Tuning a nanobody against a bacterial DUF3842 family protein

The target, a DUF3842 family protein or one domain of it: MRIAVIDAQGGGLGKVIVERIKQRMPQAEILGLGTNVIATNAMLKAGADRAATGENAIVFNIRNVDVIIGGIGIIAANGMMGEITPKIAEAVSSSEAVKVLIPIGKCNIIIPGSENYTTNELIDKAIWHITQCLPE

The starting nanobody: QVQLVEYGGGSVQAGGYLRLSCVASGSSVSTLNMGWYRQAPGKERELVASIFRAGSTQYADSVKGRFTISRDNAKNTVYLQMNSLKPEDTAVYYCAAKDPYPGAPSYWGQGTQVTVSS

In silico complex, binder last:
């Protein structure tokens, strides 16, 4: 399974996601895709198999992945303080990959029910959904 | 409703080869995550190989380098090429499929027997 992890800003969410995928799914190939080098390096240090930085790198590398995971802001134009360009948001939302998006209550987006869980619980639920992509 | 039918099982001597086919109907194999599973007598069913919708593959450690999963979208078929067969590969082999979203139903074939004699 090839998984793209997309993050921005400080890369804190992307780091945790990569760490937990490596723990739960050691056979998965992880692409760490950052909008900036700080986010990219956080995911690389966390165990991403490959990593790249920037709008074009993100748009290019998500063409042939099975899953895209990140904060809900990665489908929001100008999300994450403008680091998610409209082009990134369009490419992610239009991808044929399964989108597993963590509702962390940012980017003026309300997802009812998400307030009942901590960020760590939401990350664990996201990883669980990825594990459910095969029969059984 | 997806239906799966396995073909190509049989008996072969150790070191031999077989190619299994899984013919799908009711959905395109290009839209599914698919896998080959096997169950030996008295053992739990195990995943052997997977091919994901985007075309990436995974293998059980016991078959890496010997087995190859592939997909032909025009024939709506998934294959398992099994080379360098061993007696421990003896099992019923099942084709399985799932839409890649959580809560989607799983579809299973009836199984095909593979027997490897020493």
């Amino acid at each position: 399974m090839r998984i793209a992890v997309i993050d921005a800003q400080g890369g804190g969410l992307g780091k945790v996601i990569v760490e937990r995928i490596k723990q739960r799914m050691p056979q998965a190939e992880i692409l760490g895709l950052g909008t900036n080098v700080i986010a990219t390096n956080a995911m690389l240090k966390a165990g991403a198999d490959r990593a790249a930085t920037g709008e074009n790198a993100i748009v290019f590398n998500i063409r042939n992945v099975d899953v895209i995971i990140g904060g809900i802001g990665i489908i929001a134009a100008n999300g994450m303080m403008g680091e998610i360009t409209p082009k990134i948001a369009e490419a992610v939302s239009s991808s044929e990959a399964v989108k597993v998006l963590i509702p962390i209550g940012k980017c003026n987006i309300i997802i009812p029910g998400s307030e009942n869980y901590t960020t760590n619980e939401l990350i664990d639920k996201a990883i669980w959904h990825i594990t459910q992509c095969l029969p059984e | 409703q997806v239906q799966l039918v396995e073909y190509g099982g049989g008996s072969v001597q150790a070191g031999g080869y077989l190619r299994l086919s899984c013919v799908a109907s009711g959905s395109s194999v290009s839209t599914l995550n698919m896998g080959w599973y096997r169950q030996a007598p008295g053992k739990e069913r195990e995943l052997v190989a997977s091919i994901f919708r985007a075309g990436s593959t995974q293998y059980a450690d016991s078959v890496k380098g010997r087995f190859t999963i592939s997909r032909d979208n025009a024939k709506n078929t998934v294959y398992l090429q099994m080379n360098s067969l061993k007696p421990e590969d003896t099992a019923v082999y099942y084709c399985a499929a799932k839409d890649p979203y959580p809560g989607a139903p799983s579809y299973w074939g009836q199984g095909t027997q593979v027997t490897v004699s020493s």

Residues are numbered sequentially, not by an antibody scheme. All structures and effects here are computed, with each comparison resting on a predicted interface score.

The site brings together the target's two ends and the loops holding Asp66 and Glu96. The nanobody's CDR2 meets Met1, Gln27, Asp66 and Glu96, while its CDR3 and framework gather around Pro135. In CDR1, its Asn33 hydrogen bonds to the backbone of the target's Cys133.

What happens with histidine in place of Tyr59 in CDR2 and valine in place of Ser106 in CDR3?

Result: The mutant scores below the starting design, which stays as the current lead. Tyr59 grazed the target's Gln27 and Ser106 rested on its Pro135. The mutant has no reliable pose, so the cause is unclear.

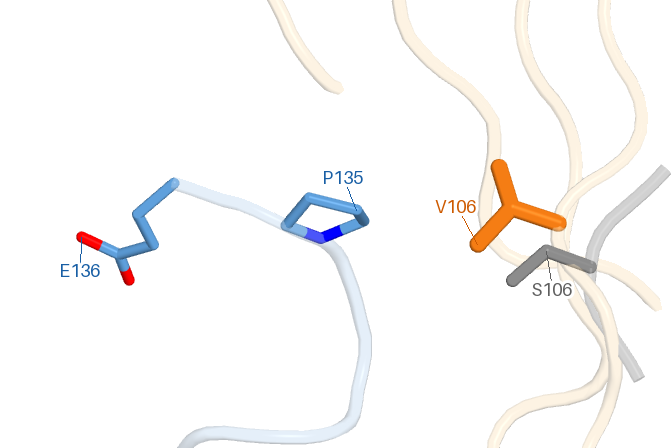
Valine in place of Ser106 near the target's Pro135 and Glu136, with the old side chain gray, the new one orange and target residues blue. Here and below, any dashes link polar atoms that lie close in one sampled model; some don't hold up in repeat predictions, and the text doesn't count them.

How about lysine in place of Arg53 and serine in place of Ala54, both in CDR2?

Result: The predicted effect is large and positive, and both replacements enter the current lead. Arg53 hydrogen bonded to the backbone of the target's Glu96. Lys53 forms a salt bridge with that residue, plus a backbone hydrogen bond to Asp66. Ser54 keeps alanine's backbone bond to Asp66, adds a side-chain bond to it, and reaches Arg2 and Asn64. Nearby, the binder's Ser56 trades Asp66 for Met1. A positive charge and a small hydroxyl plausibly suit this acidic patch, though their shares cannot be separated.

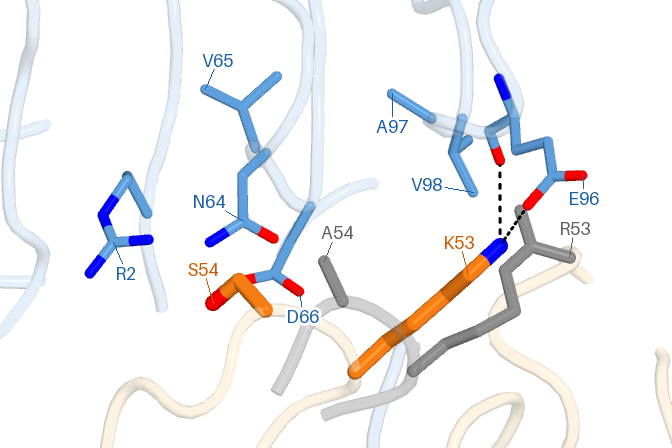
Lysine in place of Arg53 and serine in place of Ala54, near the target's Asn64, Asp66 and Glu96.

What do tyrosine in place of Phe52 and glutamate in place of Ser54 do?

Result: This mutant scores far below the current lead and has no dependable pose. Phe52 lay against the target's Met1, Asp66 and Leu134. An added hydroxyl may crowd that spot, and glutamate may repel Asp66.

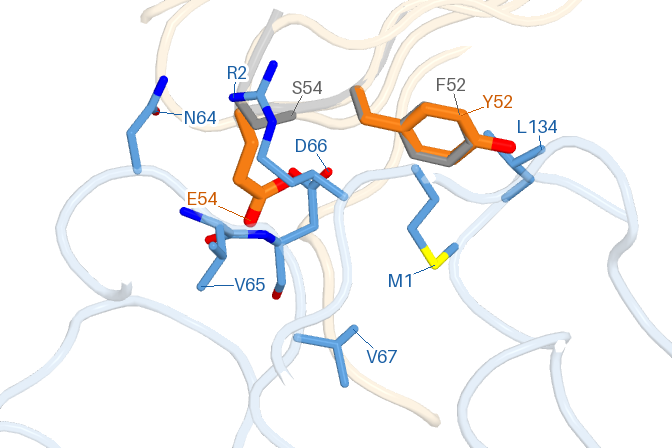
Tyrosine in place of Phe52 and glutamate in place of Ser54, overlaid on the earlier pose near the target's Met1, Asp66 and Leu134.

What about aspartate in place of Asn33, alanine in place of Ser54 and serine in place of Pro100?

Result: The mutant is far inferior by the score, and its placement is uncertain. Aspartate lacks the amide donor that may have bonded to the target's Cys133, alanine lacks the hydroxyl for Asp66, and serine removes a ring that sat on Val98. Any could matter.

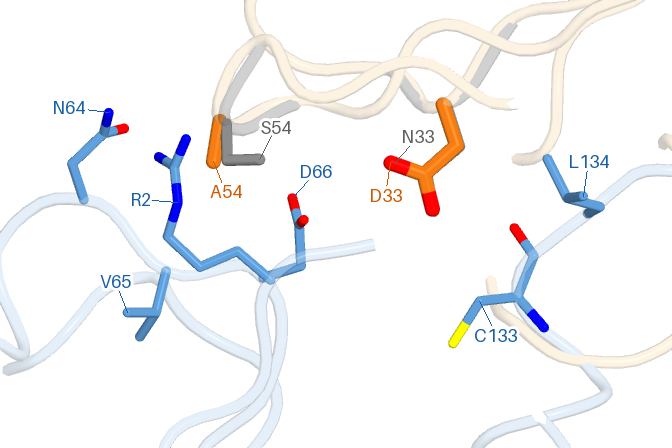
Aspartate in place of Asn33 and alanine in place of Ser54, overlaid on the earlier pose near the target's Cys133 and Asp66.

How do isoleucine in place of Met34 in CDR1 and valine in place of Phe52 fare?

Result: The predicted effect is strongly negative, with no settled pose. Met34 only brushed the target's Leu134, so the likelier cause is that valine cannot cover the surface Phe52 did.

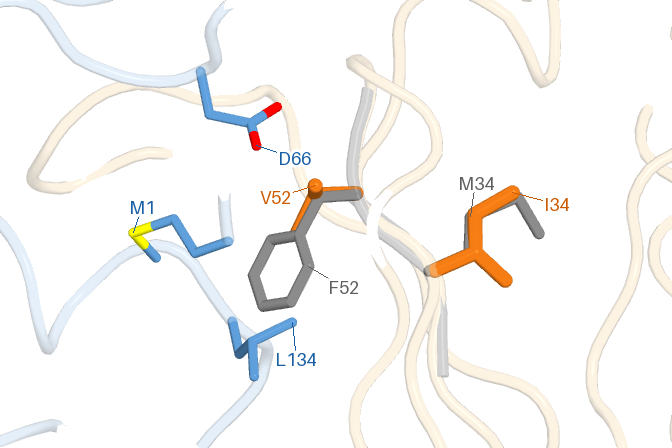
Isoleucine in place of Met34 and valine in place of Phe52, overlaid on the earlier pose near the target's Met1, Asp66 and Leu134.

What comes of histidine in place of Tyr59 with arginine in place of Asp99 in CDR3?

Result: This pair scores above the current lead and is carried forward. The contacts do not explain why. Position 59 makes the same backbone hydrogen bond to the target's Gln27 either way, and neither residue at 99 touches the target consistently.

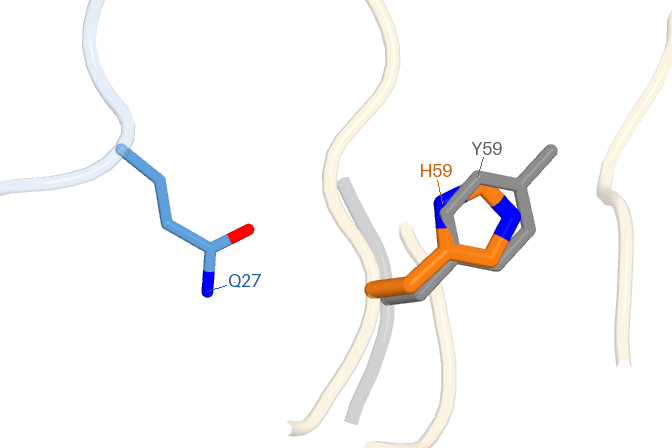
Histidine in place of Tyr59, beside the target's Gln27.

And isoleucine in place of Ala97 with glutamate in place of Pro102, both in CDR3?

Result: The mutant falls far below the current lead by the score and cannot be placed confidently. Ala97 only skimmed the target's Pro135, and Pro102 had no lasting contact, so a disturbed loop shape is one possible reason.

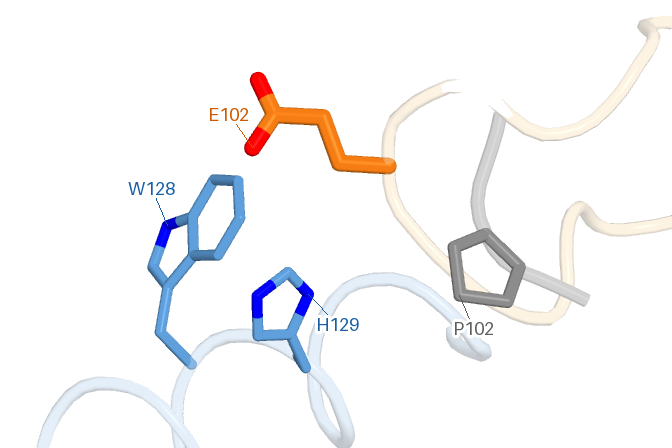
Glutamate in place of Pro102, near the target's Trp128 and His129.

What follows from aspartate in place of Ser54 and proline in place of Ser106?

Result: The predicted effect is large and negative, and no clear pose emerges. Aspartate would put a negative charge where serine bonded to the target's Asp66. Proline may also distort the backbone beside the target's Pro135.

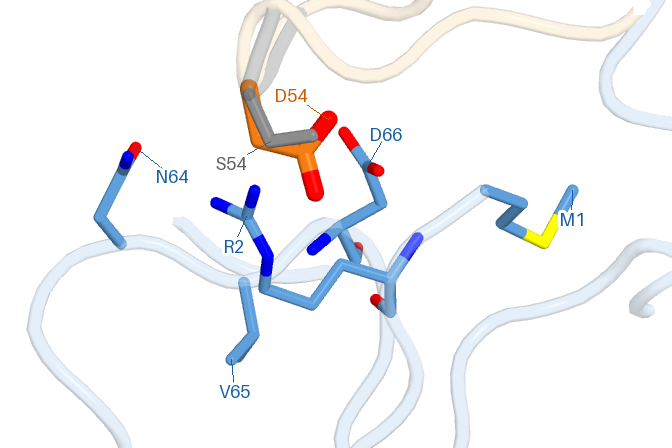
Aspartate in place of Ser54, overlaid on the earlier pose near the target's Asn64, Val65 and Asp66.

How do phenylalanine in place of Ala96 and isoleucine in place of Pro100 change things in CDR3?

Result: The mutant is inferior by the score. Phe96 sits on the target's Pro135 as alanine did, while Ile100 presses on Asp66 where proline grazed Val98. The binder's Tyr37 shifts its hydrogen bond from Pro135 to Glu136, and other packing around the target's tail is reshuffled. The extra bulk seems to displace contacts without improving the fit.

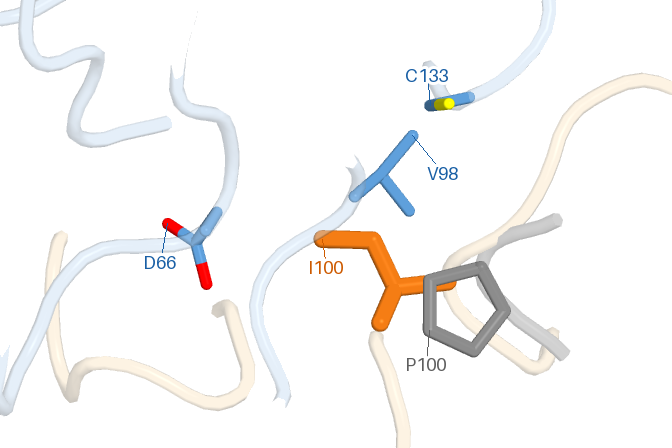
Isoleucine in place of Pro100, near the target's Asp66, Val98 and Cys133.

What about glycine in place of Ser56 in CDR2 and serine in place of Tyr101 in CDR3?

Result: This one scores far below the current lead, without a trustworthy pose. Tyr101 hardly met the target's Val98, whereas Ser56 packed against Met1 and hydrogen bonded to its backbone. Losing that hydroxyl is the more obvious suspect.

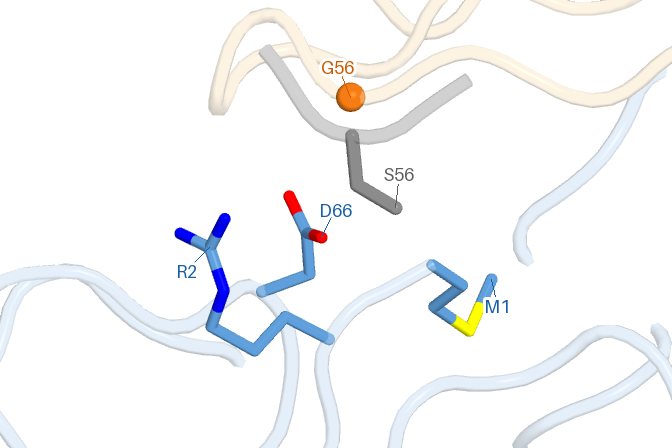
Glycine in place of Ser56, near the target's Met1, Arg2 and Asp66.

What do serine in place of Thr31 in CDR1, glycine in place of Tyr101 and valine in place of Ser106 do together?

Result: The mutant is superior by the score and becomes the current lead. Position 31 still has no regular contact, Gly101 only grazes the target's Val98, and Val106 rests on Pro135. Valine may suit that nonpolar ring, but some neighboring packing is lost, so the contacts do not account for the gain. His59 and Val106, which scored lower together in the starting design, now coexist, suggesting that context matters.

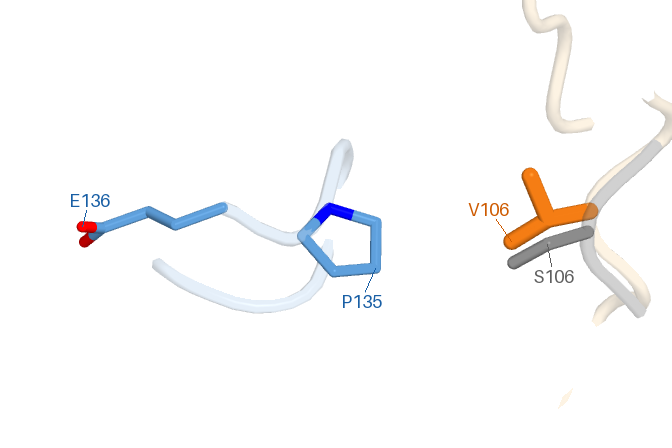
Valine in place of Ser106, beside the target's Pro135 and Glu136.

What if arginine returns in place of Lys53, and tyrosine in place of His59?

Result: The score is about level, and the current lead stays. Arg53 keeps the salt bridge with the target's Glu96 and adds a hydrogen bond to the backbone of Val65. Tyr59 keeps the backbone bond to Gln27. Either positive side chain appears to serve at 53.

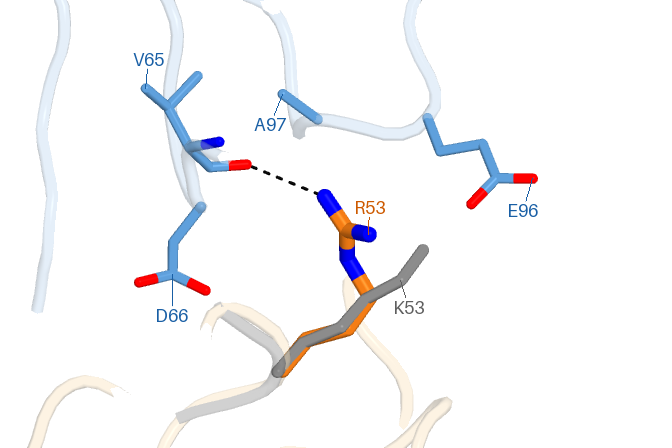
Arginine in place of Lys53, near the target's Val65, Asp66 and Glu96.

How about proline in place of Phe52 and lysine in place of Pro102?

Result: The mutant scores far below the current lead and docks differently. Position 52 leaves the target's Met1 and Asp66 and just brushes its tail. Lys102 now forms a salt bridge with Asp66, which apparently cannot make up for the lost CDR2 arrangement.

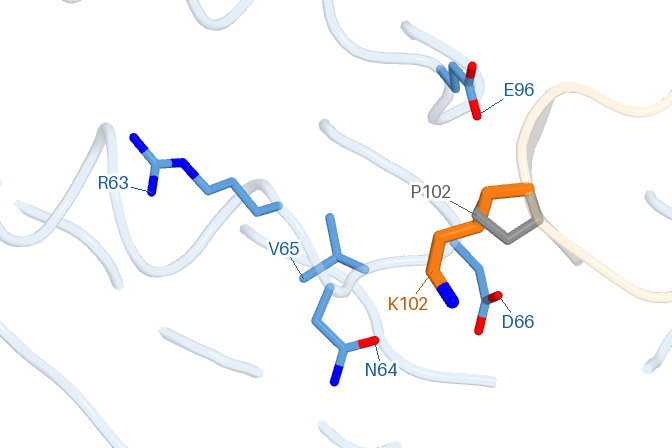
Lysine in place of Pro102 near the target's Asn64, Val65 and Asp66, with the old binder overlaid on the new pose.

What does leucine in place of His59 do alongside lysine in place of Pro102?

Result: The predicted effect is strongly negative. Leu59 retains the backbone bond to the target's Gln27, and Lys102 merely grazes His129, so the contacts offer little explanation. Proline may help shape CDR3, though it was never replaced alone.

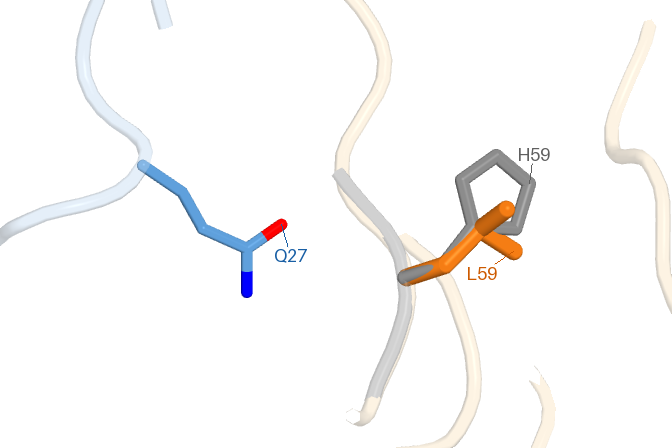
Leucine in place of His59, beside the target's Gln27.

What happens with asparagine in place of Lys53, threonine in place of Ser56 and leucine in place of Val106?

Result: By the score this mutant is far inferior, and its pose is unresolved. Asparagine cannot form the salt bridge with the target's Glu96, while threonine and leucine add bulk at Met1 and Pro135 respectively. Any of these could contribute.

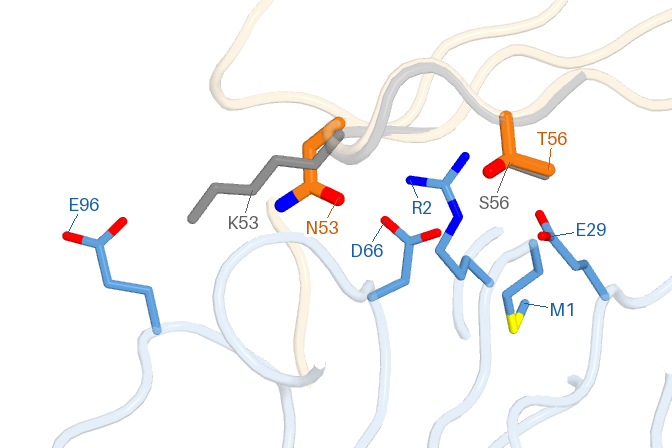
Asparagine in place of Lys53 and threonine in place of Ser56, overlaid on the earlier pose near the target's Met1, Asp66 and Glu96.

And aspartate in place of Ser54 with threonine in place of Ser56?

Result: The pair scores far below the current lead and yields no firm pose. Aspartate may repel the target's Asp66, and threonine's methyl may crowd Met1.

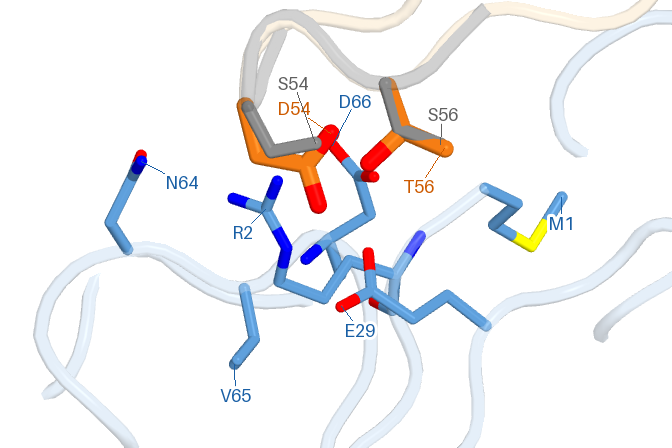
Aspartate in place of Ser54 and threonine in place of Ser56, overlaid on the earlier pose near the target's Met1, Asn64 and Asp66.

What about phenylalanine in place of Asn33 with aspartate in place of Ser54?

Result: The predicted effect is large and negative, with no reliable placement. Phenylalanine's ring cannot make asparagine's hydrogen bond to the target's Cys133, and aspartate again would set like charges together at Asp66.

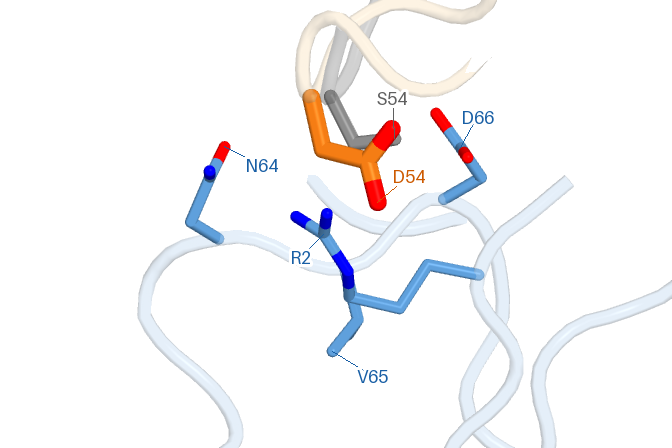
Aspartate in place of Ser54, overlaid on the earlier pose near the target's Arg2, Asn64 and Asp66.

How do serine in place of Phe52, glycine in place of Ser54 and serine in place of Gly101 fare?

Result: The mutant is far inferior by the score and adopts another pose. Positions 52 and 54 lose their hold on the target, and Ser101 drifts from the target's Val98 toward Glu136. Removing both the ring and the hydroxyl probably leaves CDR2 too little to grip with.

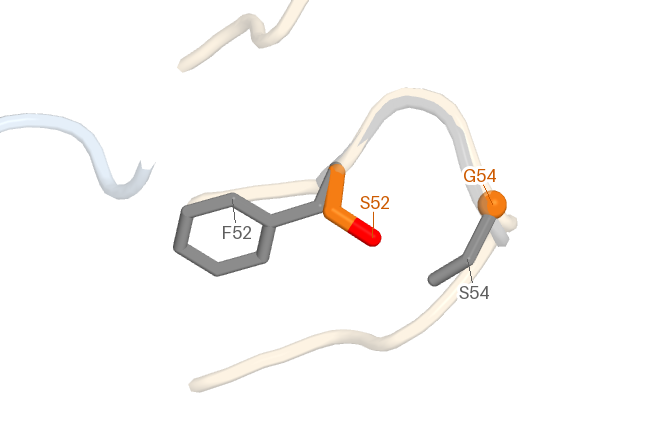
Serine in place of Phe52 and glycine in place of Ser54, with the old binder overlaid on the new pose and no target residue close enough to draw.

The best design carries the replacements Ser31, Lys53, Ser54, His59, Arg99, Gly101 and Val106. It scores far above the start and has a confidently predicted interface.

Its sequence: QVQLVEYGGGSVQAGGYLRLSCVASGSSVSSLNMGWYRQAPGKERELVASIFKSGSTQHADSVKGRFTISRDNAKNTVYLQMNSLKPEDTAVYYCAAKRPGPGAPVYWGQGTQVTVSS

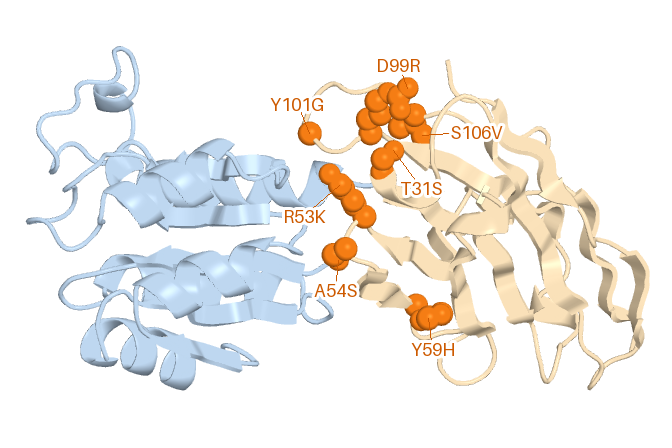
The final complex, with the target pale blue, the binder pale orange and side chains that differ from the start as orange spheres.

The predictions favor a binder whose CDR2 carries the interface. That means phenylalanine at 52 against the target's Met1 and Asp66, lysine or arginine at 53 for Glu96, and serines at 54 and 56 to hydrogen bond with Asp66 and the Met1 backbone. The binder's Gln58 and the backbone at 59 extend the contact to the target's Met1 and Gln27. At the target's other end, the binder's Asn33, Tyr37 and Lys98 bond to the backbone of Cys133, Pro135 and Gln132 respectively, and a compact residue such as valine at 106 rests on Pro135.

The predictions argue against an acidic residue at 54, losing the positive charge at 53, added bulk at 96 and 100, and replacing the binder's Asn33, Phe52, Ser56 or Pro102. Every mutant combined replacements, so these are patterns across mutants rather than isolated effects.